Scientist: The target is an anti-sigma factor antagonist from Geodermatophilaceae, possibly just one domain of it, and the binder is a 91-residue minibinder.

The target sequence is: MTVGEPDTAGDLRVAVSGVLDNYSNPRLPRQLLTALGDAPARLTVDLDDVDFFGSAGITALVEVSKAADAAGKQLRIVATHRVVTGPLEVTGLLDRLRVNEG

The starting binder is: SRRRRLARVALERVRFYRRRIKADPAAAEEIKPFLYLGVGFTLFDMIRGTPEGRREYRDYRETVRNADGETAEELLARAEYYERRLEEILA

Predicted complex (target, then binder):
């Protein structure tokens, strides 16, 4: 996971890449929550370099979404590839997480 | 191509998951959603361009919705099946 710097609008962007399961990226939820804490107004999570997506990625996104709501911060999820959008669609979460809205 | 790269990643993951369940059947419940949502989706999304592949994709989506209750042995068999299908695609 790579973390950018907040822009003038308070948007902190993080780019997630590689394999998202508990064996290859077990710290993802904590890393996203830490990035959310550092985001002044909005956290943007860019998933376009993810090669493998499943329940660990889903759990991380749900956890950070709930934390963003609780903190009064916006969450923006960018995912243009079916390797991410497909599992989200299959589980009924694509609309709930408002992927690519914003 | 990106599609072949993703298939290669999915094949490597399913080989890892199969070996893990074989060595420790208790890991099956943790692995189940990675197998279905990571490996299964990659496989069935790649083949959905034909009428038979579209039917298999539809069946896969229903399987994901009803995946509770599979035993470690059943999950291992599914992992072996997905592995064979990915090997065929990449051959």
């Amino acid at each position: 996971m790579t973390v950018g710097e907040p822009d003038t609008a308070g948007d902190l962007r993080v780019a997630v890449s590689g394999v998202l399961d508990n064996y290859s990226n077990p710290r993802l939820p904590r890393q996203l929550l830490t990035a959310l804490g550092d985001a002044p107004a909005r956290l943007t999570v860019d998933l376009d370099d993810v090669d493998f997506f499943g329940s660990a990625g889903i759990t991380a996104l749900v956890e950070v979404s709930k934390a963003a709501d609780a903190a009064g911060k916006q969450l923006r999820i960018v995912a243009t590839h079916r390797v991410v959008t497909g599992p989200l669609e299959v589980t009924g979460l694509l609309d709930r997480l408002r992927v690519n809205e914003g | 191509s990106r599609r072949r790269r993703l298939a290669r990643v999915a094949l490597e993951r399913v080989r890892f998951y199969r070996r893990r369940i074989k060595a420790d059947p208790a890991a099956a419940e943790e692995i189940k959603p990675f197998l279905y949502l990571g490996v299964g989706f990659t496989l069935f999304d790649m083949i959905r361009g034909t009428p038979e592949g579209r039917r298999e994709y539809r069946d896969y989506r229903e399987t994901v919705r009803n995946a509770d209750g599979e035993t470690a042995e059943e999950l291992l068999a599914r992992a072996e099946y997905y592995e064979r299908r990915l090997e065929e695609i990449l051959a």

Where do they meet?

Colleague: The site spans the target's V19 to S24, the stretch around D51, F52 and S55, and a mostly helical segment from H81 to T91. All structures and outcomes here are computed, not measured.

Scientist: The first step is G38Q, in binder helix 2. The glycine only grazes target F52 and F53. What happens?

Colleague: The modelled interface deteriorates sharply, and the binder can no longer be placed reliably. There is probably no room for glutamine. The starting design stays.

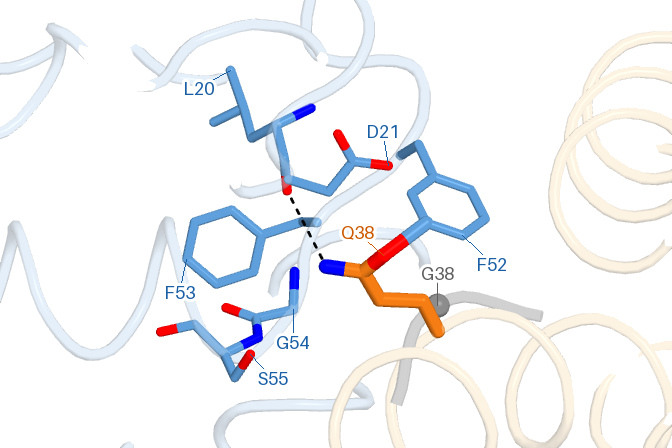
G38Q near target F52, F53 and G54, with the old side chain gray, the new one orange and target residues blue. In every panel, a dashed line is a polar contact in that particular model; a bond that most other predictions lack is treated as absent in the text.

Scientist: What about L6V with T63N? Binder L6, in helix 1, rests on target D51 and V83; T63, in helix 3, has no lasting target contact.

Colleague: The modelled interface improves, making this the best design so far. V6 touches only V83, and N63 stays off the target. Binder R2 gains a hydrogen bond to target D48's backbone, binder Y57 another to target R82, and binder R61 a salt bridge with target E89. The smaller valine may let the helices settle, but neither edit is tested alone.

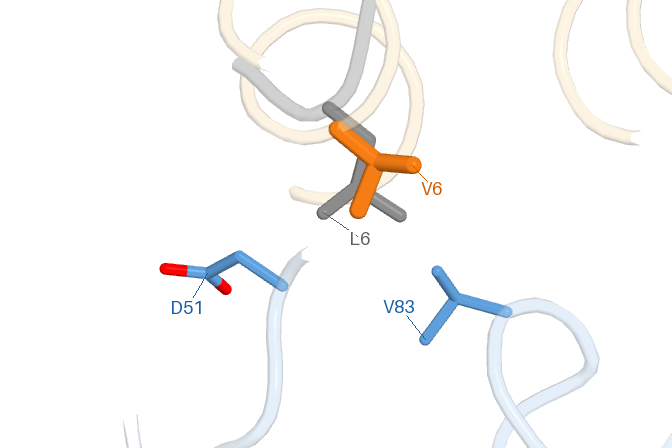
L6V beside target D51 and V83.

Scientist: Building on that, F34Y? The phenylalanine lies against target D21, N22, Y23 and A56.

Colleague: This improves the modelled interface and is carried forward. Tyrosine keeps those contacts and adds hydrogen bonds to N22, including its backbone. Its hydroxyl seems to suit this polar loop, though binder V9 loses contact with target F52.

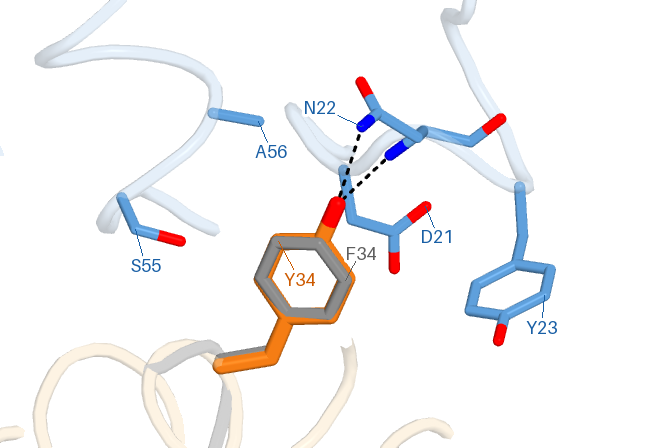
F34Y among target D21, N22, Y23, S55 and A56.

Scientist: Next come A10I and R20Y, in helix 1. A10 brushes target F52, and R20 leans on target Y23.

Colleague: The modelled interface deteriorates greatly, so both are dropped. I10 packs against F52 and Y20 against Y23, but contacts vanish between binder V6, E30 and F41 and target V83, N22 and R82, respectively. The added bulk may shift the binder, and either edit could be responsible.

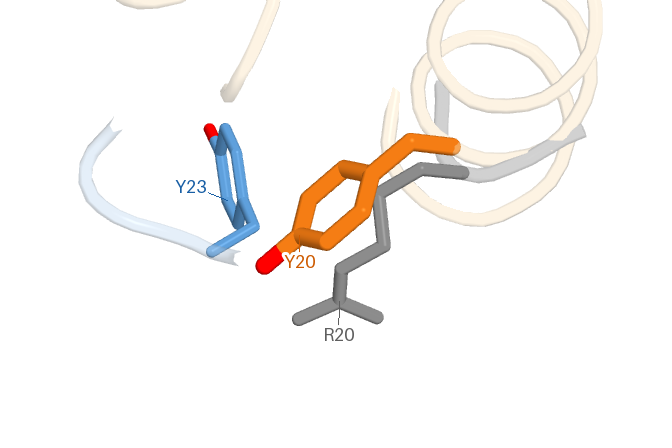
R20Y next to target Y23.

Scientist: How about V6D, L37F and G38L together? V6 touches target V83, L37 meets target T91, and G38 sits just off target F52 and F53.

Colleague: There is a severe deterioration of the modelled interface, and none is kept. No dependable arrangement emerges. Crowding at binder position 38 would fit the glutamine result, although the other edits may contribute.

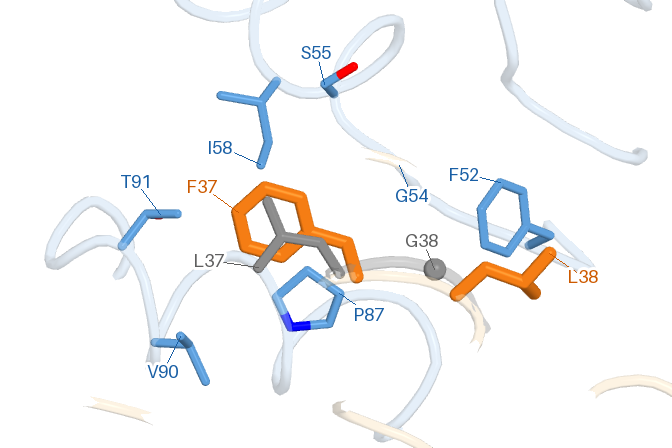
L37F and G38L with target F52, I58, P87, V90 and T91.

Scientist: And G38Y alone, replacing that same glycine by target F52 and F53?

Colleague: The modelled interface deteriorates drastically, again leaving the binder's placement uncertain. Glycine stays. Polar, aliphatic and aromatic replacements all accompany this result, suggesting that helix 2 passes too close to the target for a large side chain.

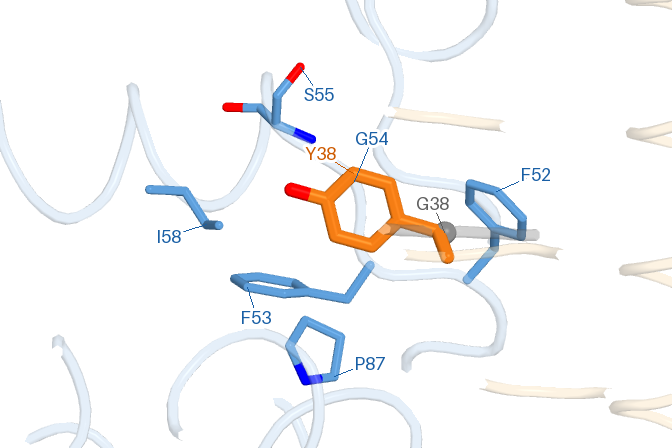
G38Y near target F52, F53, G54, I58 and P87.

Scientist: The next step combines V6F, Y34L and V39F. V6 contacts target V83, Y34 hydrogen-bonds to target N22, and V39 rests on target F52.

Colleague: Together they make the modelled interface deteriorate heavily, and are discarded. F6 reaches target D51, H81 and V83, and F39 still meets F52, but L34 loses target N22 and A56. Binder Y57 also releases target R82. Leucine's inability to replace the hydroxyl is one plausible cause, the bulk of the new rings another.

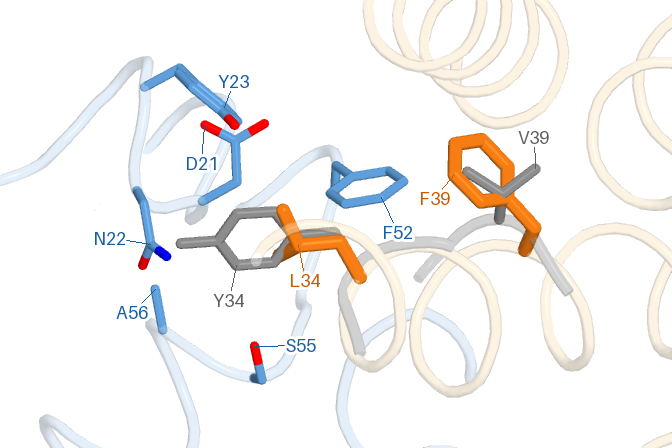
Y34L and V39F with target D21, N22, Y23 and F52.

Scientist: What does L37F do by itself, where the leucine touches target T91?

Colleague: The modelled interface deteriorates, so leucine remains. Phenylalanine touches target V90 as well as T91, so the contacts don't explain the decline.

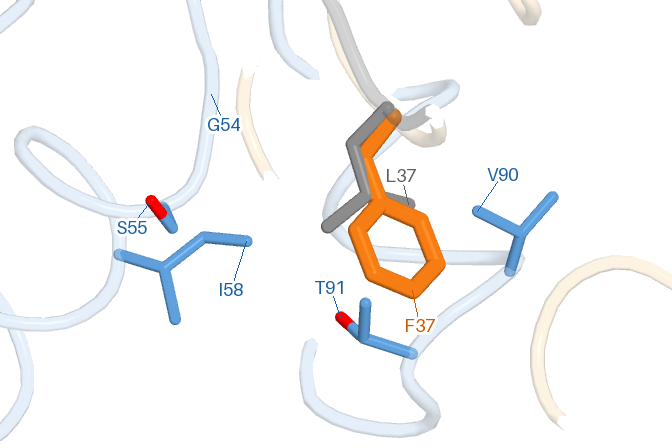
L37F near target S55, I58, V90 and T91.

Scientist: Now R5V, E30I and Y57W. R5 forms a salt bridge with target D51, E30 hydrogen-bonds to target N22 and Y23, and Y57 to target R82.

Colleague: The modelled interface deteriorates steeply, and the best design so far stands. V5, I30 and W57 merely skim target D51, Y23 and V90, respectively. Binder R2 takes over the bridge to D51, but binder R61 loses target E89 and V90. Stripping away several polar partners probably hurts, though their shares can't be separated.

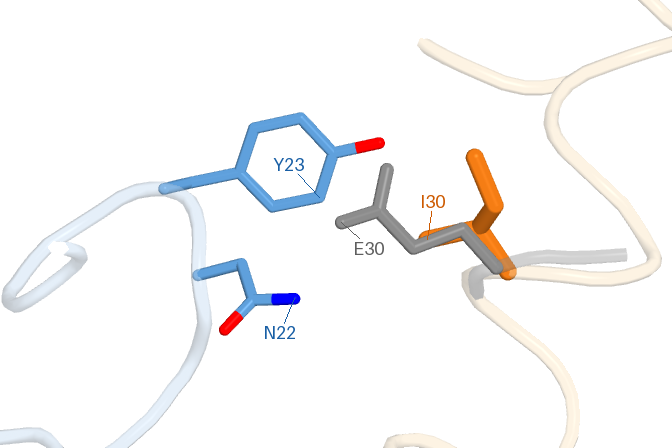
E30I beside target N22 and Y23.

Scientist: What of V6L with F41L? V6 sits on target V83, while F41 covers target R82, G86, P87 and V90.

Colleague: A large deterioration of the modelled interface follows, and neither is retained. L6 touches target D51 instead of V83, and L41 misses R82. Binder Y57 and R61 lose their links to target R82 and E89. The broad ring may fit that helix better, but undoing the earlier edit at position 6 could matter too.

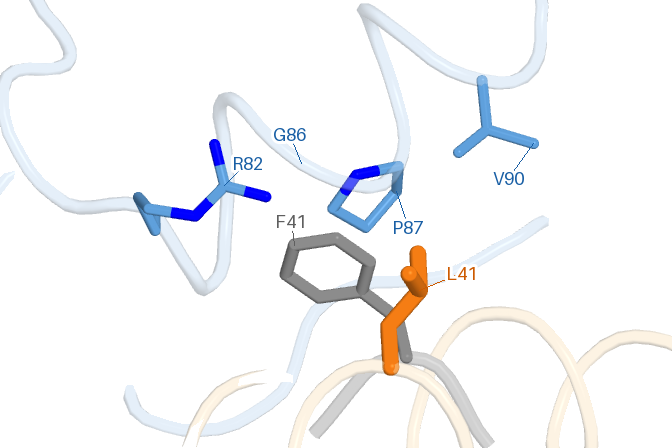
F41L against target R82, G86, P87 and V90.

Scientist: Binder R48 sits near target R82, positive beside positive. How does R48D fare?

Colleague: The modelled interface deteriorates, and arginine stays. D48 finds no stable partner, binder F41 loses target V90, and the polar links from binder Y57 and R61 disappear. Arginine may help position those neighbours despite the apparent repulsion.

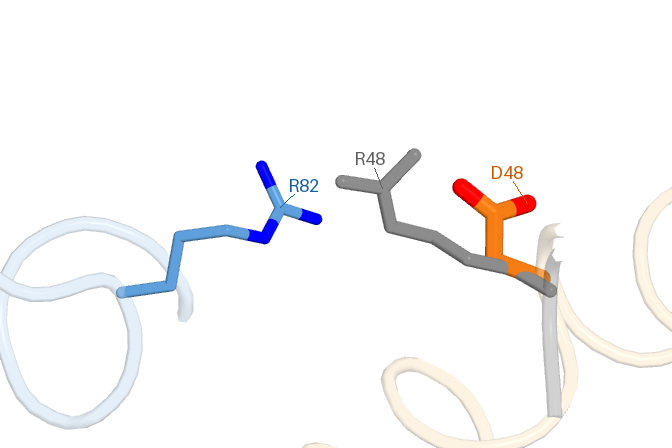
R48D with target R82.

Scientist: Then R13T, in helix 1? The arginine lies on target V19 and F52 and forms a salt bridge with target D21.

Colleague: That edit is rejected, as the modelled interface deteriorates sharply. Threonine keeps only F52, and binder Y57 and R61 lose their contacts too. The position seems to need arginine's reach and charge, which serve a hydrophobic patch and an acid at once.

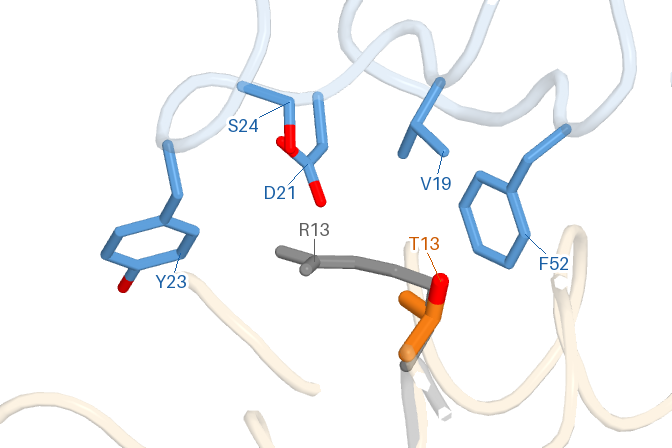
R13T among target V19, D21 and F52.

Scientist: And R48E, putting a longer acid in place of the arginine near target R82?

Colleague: Here the modelled interface deteriorates, so it is set aside. Glutamate makes no lasting target contact, and binder Y57 and R61 again lose their polar links. Both acids may disturb how helix 3 sits.

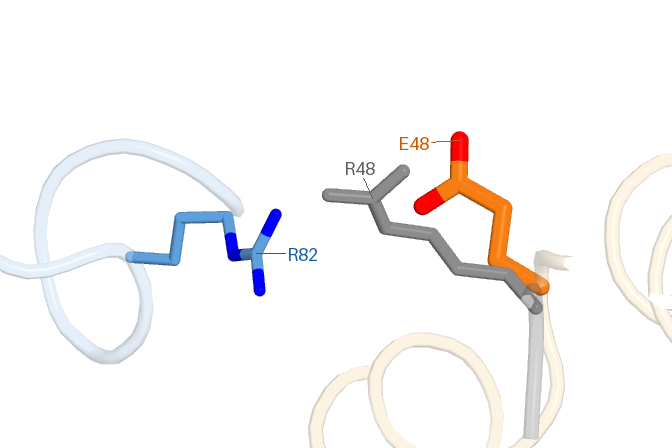
R48E with target R82.

Scientist: What about D45F with R48N? Binder D45 forms a salt bridge with target R82, with binder R48 nearby.

Colleague: The modelled interface deteriorates severely, and both are dropped. F45 touches R82 without the bridge, and N48 has no steady partner. Binder R2 and R13 gain polar contacts, but Y57 and R61 lose theirs. That loss accompanies every replacement of R48, so the missing bridge may not be the cause.

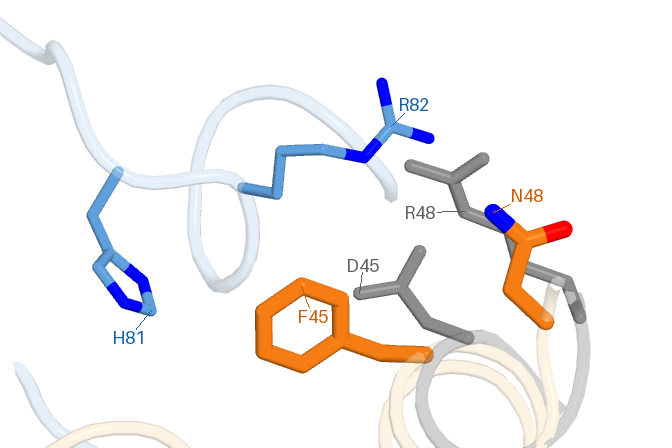
D45F and R48N near target H81 and R82.

Scientist: Another step brings P33G, Y34D and A67F. P33 rests on target S55, Y34 contacts target D21, N22, Y23 and A56, and A67 has no regular target contact.

Colleague: With these the modelled interface improves, giving a new best design so far. D34 gives up N22 and Y23, lies against target D21 and F52, and hydrogen-bonds to S55 and the backbones of S55 and A56. G33 hardly reaches S55, which binder L37 now touches, and F67 stays off the target. Aspartate often suits exposed backbone amides at a helix's start, and glycine may help it approach, but no edit is isolated here.

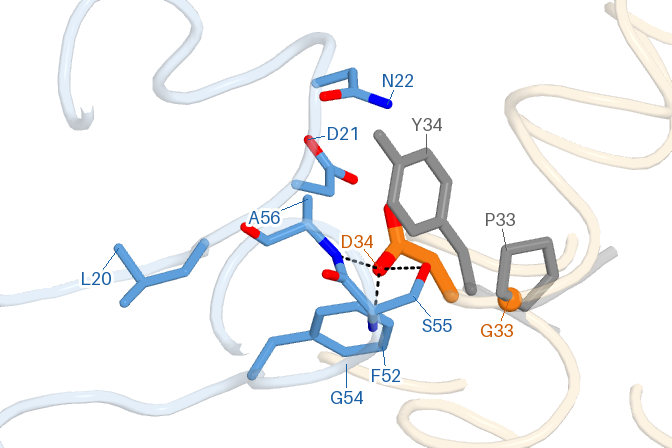
Y34D and P33G with target D21, F52, G54, S55 and A56.

Scientist: From there, V9A with D45S? V9 touches target D51, and D45 still pairs with target R82.

Colleague: The modelled interface is essentially unchanged, and the edits aren't adopted. A9 still meets D51, while S45 lets go of R82. Either that bridge is dispensable or gains elsewhere, such as binder A10 meeting target F52, offset it.

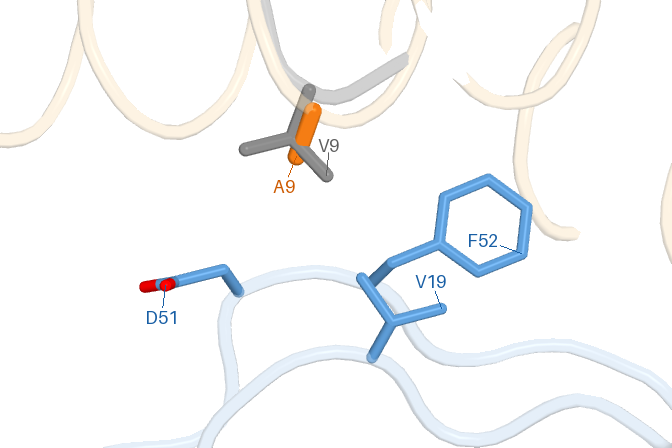
V9A near target V19, D51 and F52.

Scientist: And E30P? The glutamate hydrogen-bonds to target Y23 and, through its own backbone, to target N22.

Colleague: The modelled interface holds about level, so E30 stays. Proline preserves the backbone bond and loses the one to Y23, while binder D34 gains one to N22's backbone. The glutamate side chain appears to matter little in this setting.

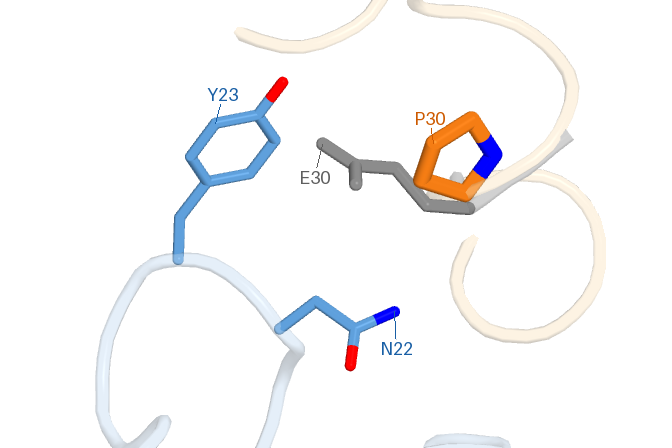
E30P beside target N22 and Y23.

Scientist: Which design comes out best overall?

Colleague: The one carrying L6V, P33G, F34D by way of tyrosine, T63N and A67F. Its modelled interface improves greatly on the start and is predicted with confidence.

Its sequence is: SRRRRVARVALERVRFYRRRIKADPAAAEEIKGDLYLGVGFTLFDMIRGTPEGRREYRDYRENVRNFDGETAEELLARAEYYERRLEEILA

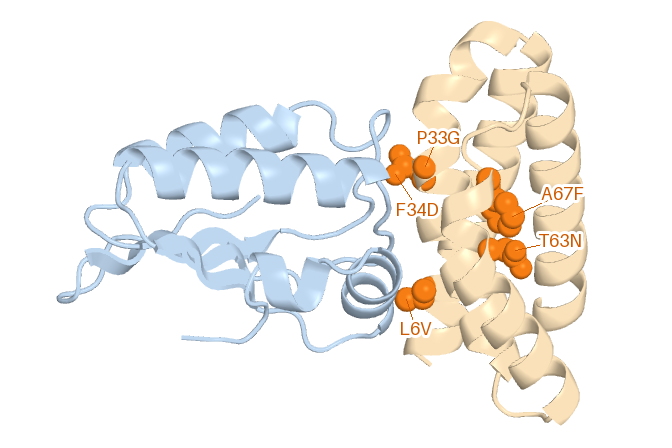
The whole final complex, with the target pale blue, the binder pale orange and side chains that differ from the start as orange spheres.

Scientist: So what does this target want from a binder?

Colleague: The predictions favor a long, positive side chain at binder position 13, spanning target V19, F52 and D21, and glycine at 38, where space looks tight. At 34 they favor hydrogen bonding: tyrosine toward target N22 or, in the best combination, aspartate toward target S55 and A56.

The favored hydrophobic contacts put binder V6 on target V83, L37 on T91, V39 on F52, and F41 across G86, P87 and V90. Around them, binder R5, Y57 and R61 pair with target D51, R82 and E89. Most of those assignments rest on combined edits and are less certain.

The predictions argue against bulk at binder position 38, phenylalanine at 37, shortening R13, and an acid at 48, however attractive the neighbouring charge makes it look. Binder positions 9, 30 and 45 appear more forgiving, at least of alanine, proline and serine, respectively.